Mutations in a nanobody designed against the growth inhibitor PemK

Target, PemK from Rhodospirillales: MPGFEVWDLLKVPFPYTNRPVRQHRPALVVRVVQSAGAPDLLWVLMVTSSSHRRWADDIDIDDFRAAGLPAPSMVRTAKIATIEAADAQRIGTLPAEHREAVMQVVAVLSSSLRDGCPPGQ

Starting nanobody, numbered sequentially along the chain: DVQLVESGGGLVHPGGSLRLSCAASGRTRITKTMGWFRQAPGKDREFVAAIRWSDGSTYYADSVQGRFTISRDNDKNSVYLQMNSLKPEDTAVYYCAAGYVYRLSTNELFYKYWGRGTQVTVSS

All structures and binding effects described here were inferred by computation, and none was measured.

1. S54D+Y100F+L109R improved predicted binding, and this variant became the parent. In CDR3, Leu109 had offered only nonpolar contact with the target's Val108. Arg109 kept that contact and added hydrogen bonds to the target's Ser111 and, through backbone, Gln104, as suits a long side chain with a polar tip. Phe100 lay against the target's Ala101 as Tyr100 had, while position 54 in CDR2 made no lasting contact before or after. Arg109 was thus the likeliest contributor, although it was not tested alone.

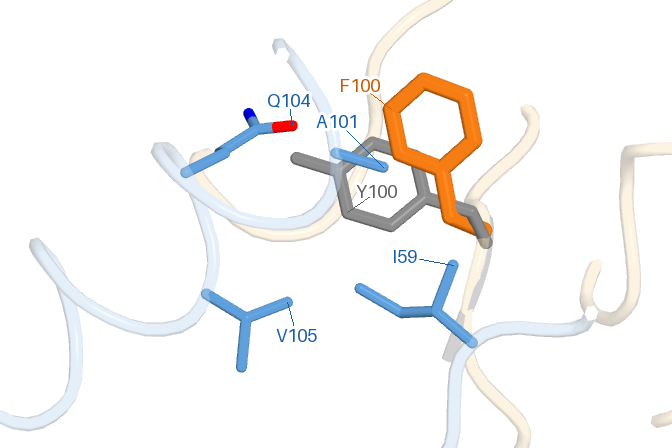
Y100F beside the target's Ala101, Gln104 and Val105, with the old side chain in gray, the new one in orange and target residues in blue. Each close-up shows one of several predicted models, with close polar atoms joined by dashes; only those that persist from model to model count as bonds in the text.

2. With R29H+V101R+F110L, predicted binding was much weaker, and the parent was kept. The binder's Val101 had rested against the target's Asp57 and its Phe110 against Val108, whereas Arg29 in CDR1 only grazed Asp62. The variant could not be placed reliably on the target. Arginine may have been too bulky at 101 despite the nearby acid, and leucine offered less surface at 110.

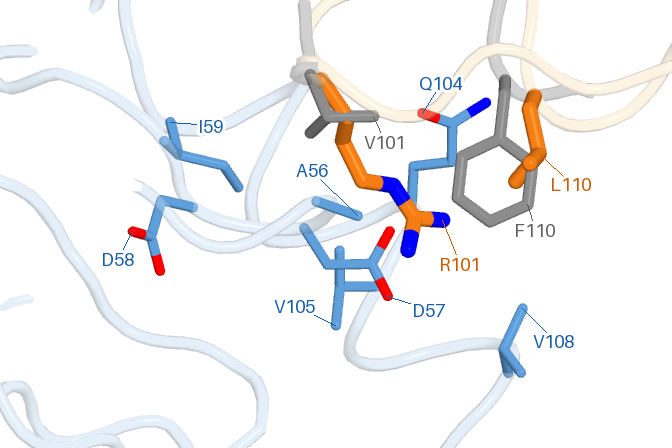
V101R and F110L near the target's Asp57, Val105 and Val108.

3. R29S+V101D+Y102S sharply reduced predicted binding and was discarded. The parent's Tyr102 had lain across the target's Arg54 and Ala56, hydrogen-bonded to Arg54 and Asp60, and paired its backbone with that of Ala56. No dependable binding mode emerged for the variant. Serine could not replace the ring's surface, and aspartate at 101 would probably have been repelled by the target's Asp57.

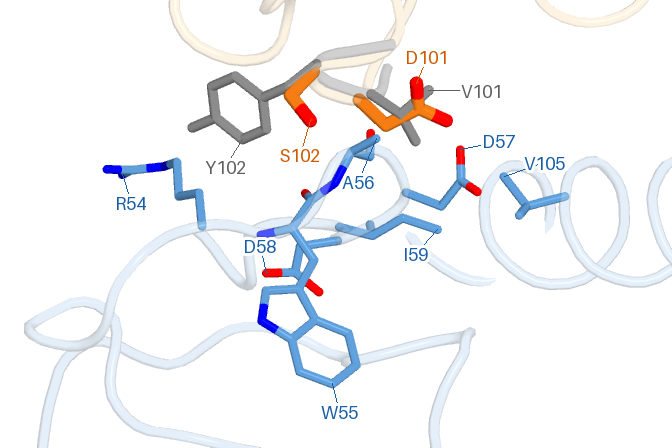
Y102S and V101D, overlaid on the parent's pose, near target residues Arg54 to Ile59.

4. Predicted binding was weaker with V101S+R109L+F110L, so the parent stood. Returning to leucine at 109 gave up the side chain that had bonded to the target's Ser111, while the other mutations shrank the groups touching its Asp57 and Val108. The variant's position was uncertain, but the combined loss of polar and nonpolar contact was a plausible cause.

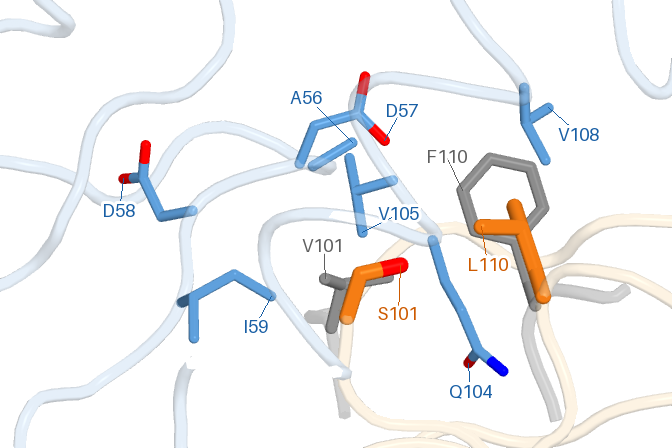
F110L and V101S with the target's Asp57, Gln104 and Val108.

5. F110R+Y111F+K112T led to a large reduction in predicted binding and was not retained. The binder's Lys112 had lain along the target's Glu100 and formed a salt bridge with it, while Tyr111 only brushed Gln104. No convincing complex was obtained. Threonine was probably too short to reach Glu100, and arginine at 110 brought a charge to the hydrophobic Val108.

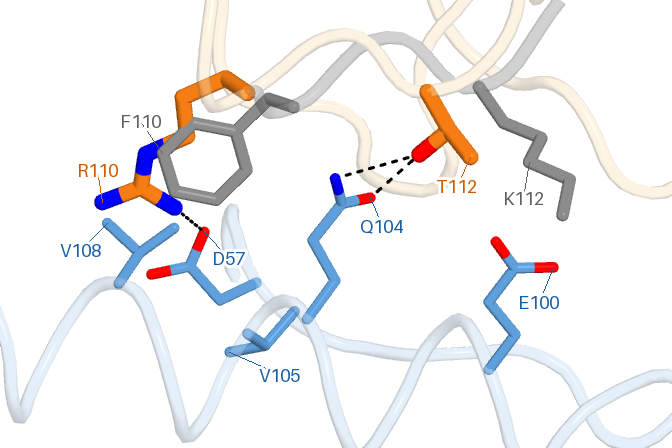
F110R and K112T near the target's Glu100, Gln104 and Val108.

6. For D54I+Y102L+R109E, predicted binding was far weaker, and the parent was again kept. The binder's Asp54 had no stable contact to lose, but Tyr102 and Arg109 had engaged the target's Arg54 loop and Val108 helix, respectively. Although the variant's arrangement was unresolved, losing the flat ring at one site while shortening the side chain and reversing its charge at the other may have loosened both.

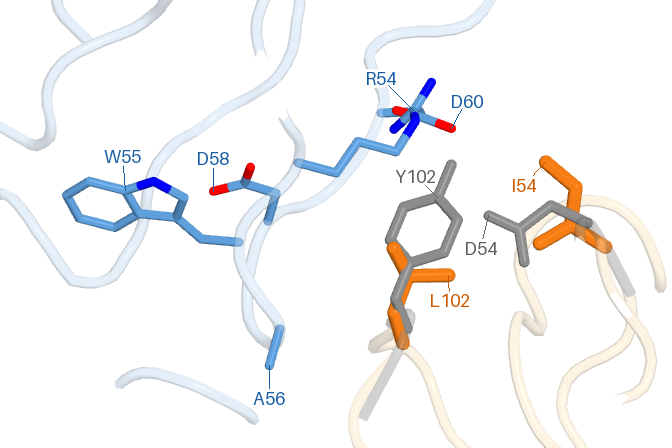
Y102L and D54I beside the target's Arg54, Ala56 and Asp60.

7. K32N+R103I+K112R greatly reduced predicted binding and was set aside. In the parent, Lys32 of CDR1 formed a salt bridge with the target's Asp60, and Arg103 formed another with Asp57 while pairing its backbone with Ala56. The variant had no well-defined placement. Neutral residues could sustain neither bridge, which seemed a likelier cause than the charge-preserving mutation opposite Glu100.

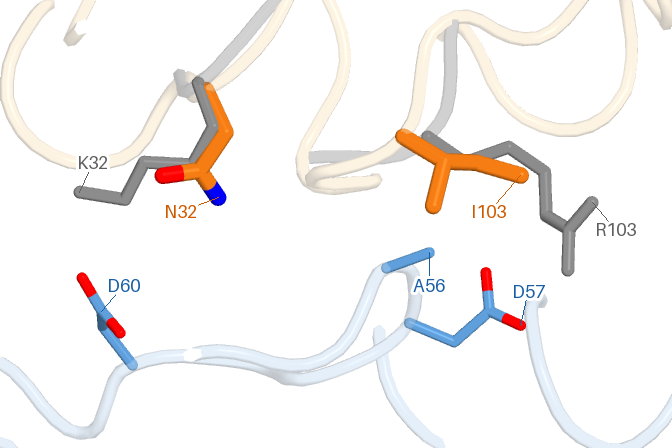
R103I and K32N, overlaid on the parent's pose, with the target's Ala56, Asp57 and Asp60.

8. Predicted binding was also much reduced by K32H+F100N+R103H, which was rejected. Histidine is shorter than lysine or arginine and mostly neutral, making it a poor substitute opposite the target's Asp60 and Asp57. Asparagine also replaced the nonpolar ring against the target's Ala101. Without a trustworthy model of the complex, these explanations remained tentative.

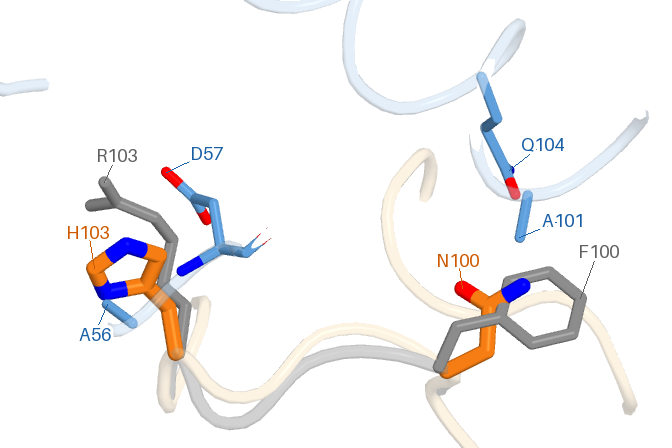
R103H and F100N, overlaid on the parent's pose, near the target's Asp57, Ala101 and Gln104.

9. R109Y+F110G+K112I made predicted binding much weaker, leaving the parent in place. All three binder positions had faced the target's helix, contacting Glu100, Gln104, Val108 and Ser111 between them. The variant did not settle into a reliable position. Glycine removed the ring against Val108 and isoleucine could form no polar bond to Glu100, so the hold on this helix was probably undermined.

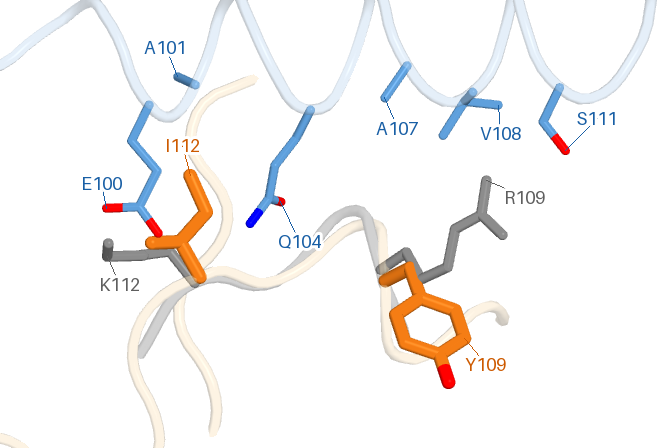
R109Y and K112I along the target's Glu100, Gln104, Val108 and Ser111.

10. I30G+Y102I+Y111R gave far weaker predicted binding and was dropped. The binder's Ile30 and Tyr111 had made only glancing contact with the target's Asp62 and Gln104. Suspicion therefore fell on position 102, where branched isoleucine would match Arg54 and Ala56 less well than a flat ring. The variant's binding mode was unclear, however, and altered loop shapes could also have contributed.

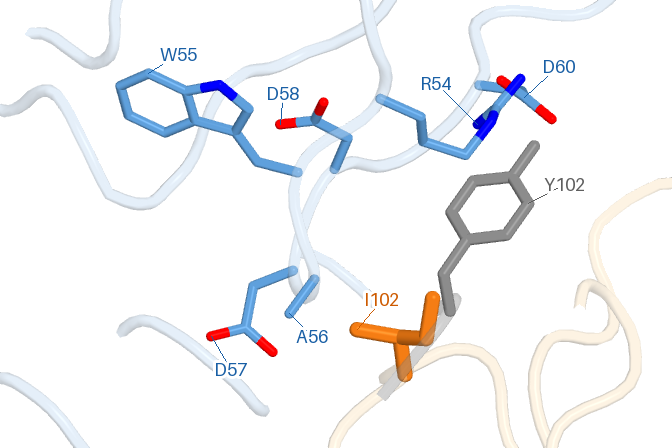
Y102I among the target's Arg54, Ala56 and Asp60.

11. Predicted binding fell steeply with Y102F+R103K+N107G, and the parent was retained. Phenylalanine kept the ring but lacked the hydroxyl available to the target's Arg54 and Asp60, while lysine kept the charge facing Asp57 but offered fewer ways to hydrogen-bond. The binder's Asn107 had scarcely reached Val108. No reliable complex was found, and the parent's contacts did not fully explain so large a loss.

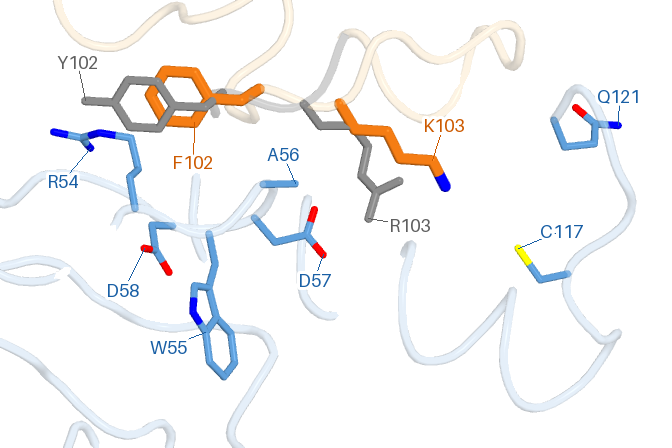
Y102F and R103K near the target's Arg54, Ala56 and Asp57.

12. R27I+I30E+Y102E reduced predicted binding severely and was not carried forward. Isoleucine removed the charge with which Arg27 of CDR1 had paired with the target's Glu97. The glutamates put acids where the parent had approached the target's Asp62 and Asp60. The variant's placement was doubtful, but repulsion and the loss of the ring at 102 were both plausible causes.

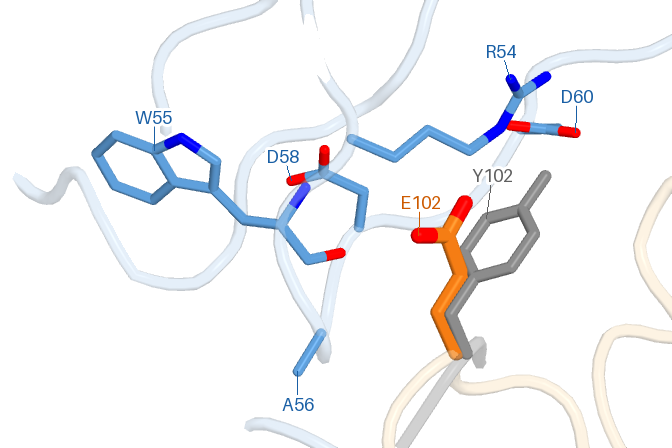
Y102E, overlaid on the parent's pose, beside the target's Arg54, Asp58 and Asp60.

13. R29Q+F100L+F110Y left predicted binding essentially unchanged, and the parent was kept. Leu100 touched the target's Glu100 as well as Ala101, Tyr110 held Val108 and reached Gly120, and Gln29 made no persistent contact. Elsewhere, the binder's Val101 met Ile59, Tyr113 met Glu100, and Arg109 exchanged its Val108 contact for a salt bridge with Asp115. The Lys32 bridge to the target's Asp60 and the Tyr102 hydrogen bond to its Arg54 were lost, so gains and losses apparently balanced.

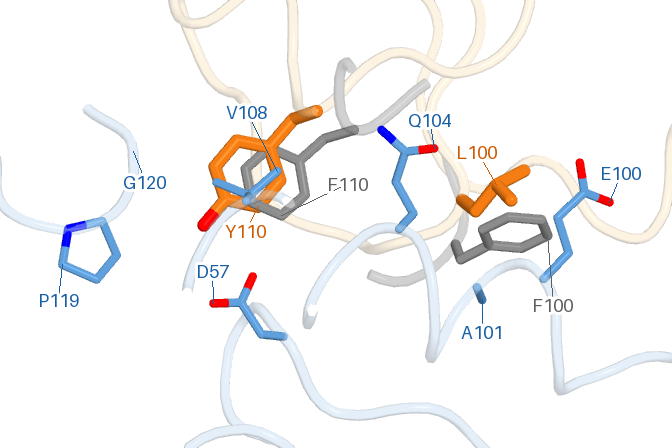
F110Y and F100L with the target's Glu100, Ala101, Val108 and Gly120.

14. Y102W+T106G+K112Y gave stronger predicted binding and became the new parent. Trp102 lost the tyrosine's hydrogen bonds to the target's Arg54 and Asp60 but still covered Arg54 and Ala56 and kept the backbone pairing, suggesting that a broad ring could compensate for the hydroxyl. Tyr112 replaced the salt bridge to the target's Glu100 with a hydrogen bond and lay against both Glu100 and Gln104. Position 106 remained out of steady contact. The binder's Asp54 now formed a salt bridge with the target's Arg54, although its Arg52 also came near that like charge. No single mutation could be credited.

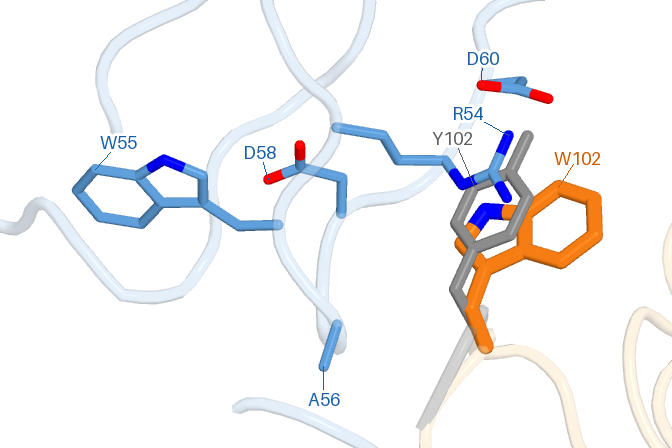
Y102W beside the target's Arg54, Ala56 and Asp60.

15. With D54G+R103Y+Y111K, predicted binding was greatly reduced, and the parent from step 14 was kept. The mutations removed the charges that had paired the binder's Asp54 with the target's Arg54 and its Arg103 with Asp57, whereas Tyr111 had been marginal to the interface. The variant could not be positioned with confidence, and the loss of these salt bridges was the most probable explanation.

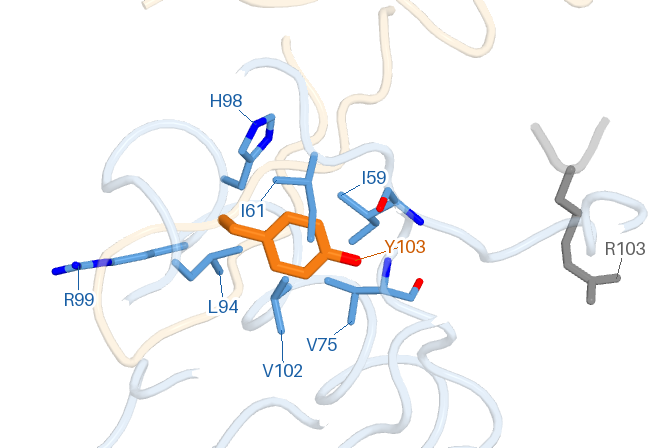
R103Y, overlaid on the parent's pose, with target residues including Ile59, Ile61, His98 and Val102.

16. Predicted binding was improved by S57D+G99A+F110W, which was adopted as the parent. Where Phe110 had contacted only the target's Val108, Trp110 spread across Val105, Val108 and Leu109 and reached the target's Asp57. The larger ring appeared to suit this hydrophobic patch, though the binder's Arg103 lost its close fit against Ala56. Binder positions 57 and 99 had no stable contacts before or after, but indirect contributions could not be excluded.

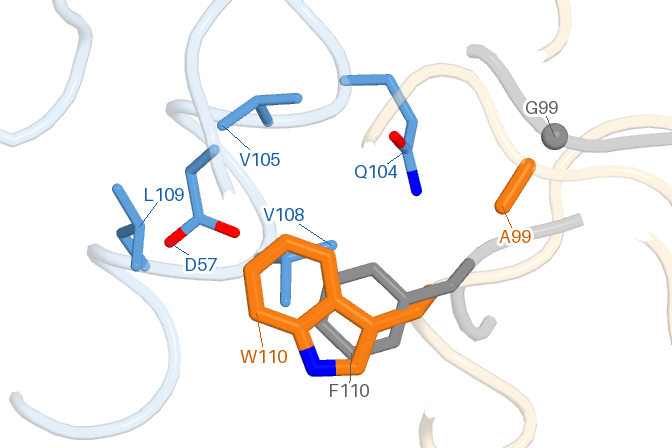
F110W with the target's Asp57, Val105, Val108 and Leu109.

The best design combined the mutations of steps 1, 14 and 16. Its predicted binding was far stronger than that of the starting nanobody, and its interface was modelled with confidence.

Final sequence: DVQLVESGGGLVHPGGSLRLSCAASGRTRITKTMGWFRQAPGKDREFVAAIRWDDGDTYYADSVQGRFTISRDNDKNSVYLQMNSLKPEDTAVYYCAAAFVWRLSGNERWYYYWGRGTQVTVSS

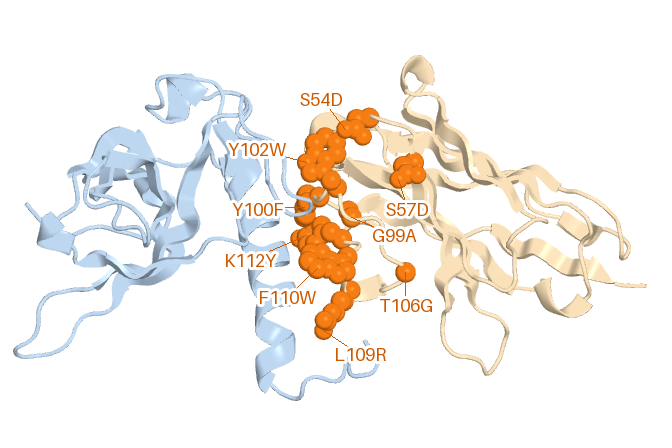
The final complex, with the target in pale blue, the binder in pale orange and side chains that differ from the start as orange spheres.

The predictions favored a CDR3 that spanned the target's loop from Arg54 to Asp60 and its helix from Glu100 to Ser111. Against the loop, they favored tryptophan at binder position 102 over Arg54 and Ala56, a compact valine at 101, and backbone pairing of 102 and 103 with Ala56. Complementary charges completed this side, with the binder's Arg103, Lys32 and Asp54 facing the target's Asp57, Asp60 and Arg54, respectively.

Against the helix, the preferred binder residues were tryptophan at 110 over the hydrophobic patch, a nonpolar side chain at 100 over Ala101, arginine at 109 reaching Gln104 and Ser111, and tyrosine at 112 beside Glu100. The predictions argued against non-aromatic residues at 102 or 110, replacing Val101 or Arg103, and placing acids opposite the target's aspartates. Because mutations were always made in groups, each of these preferences remained an inference from combined changes.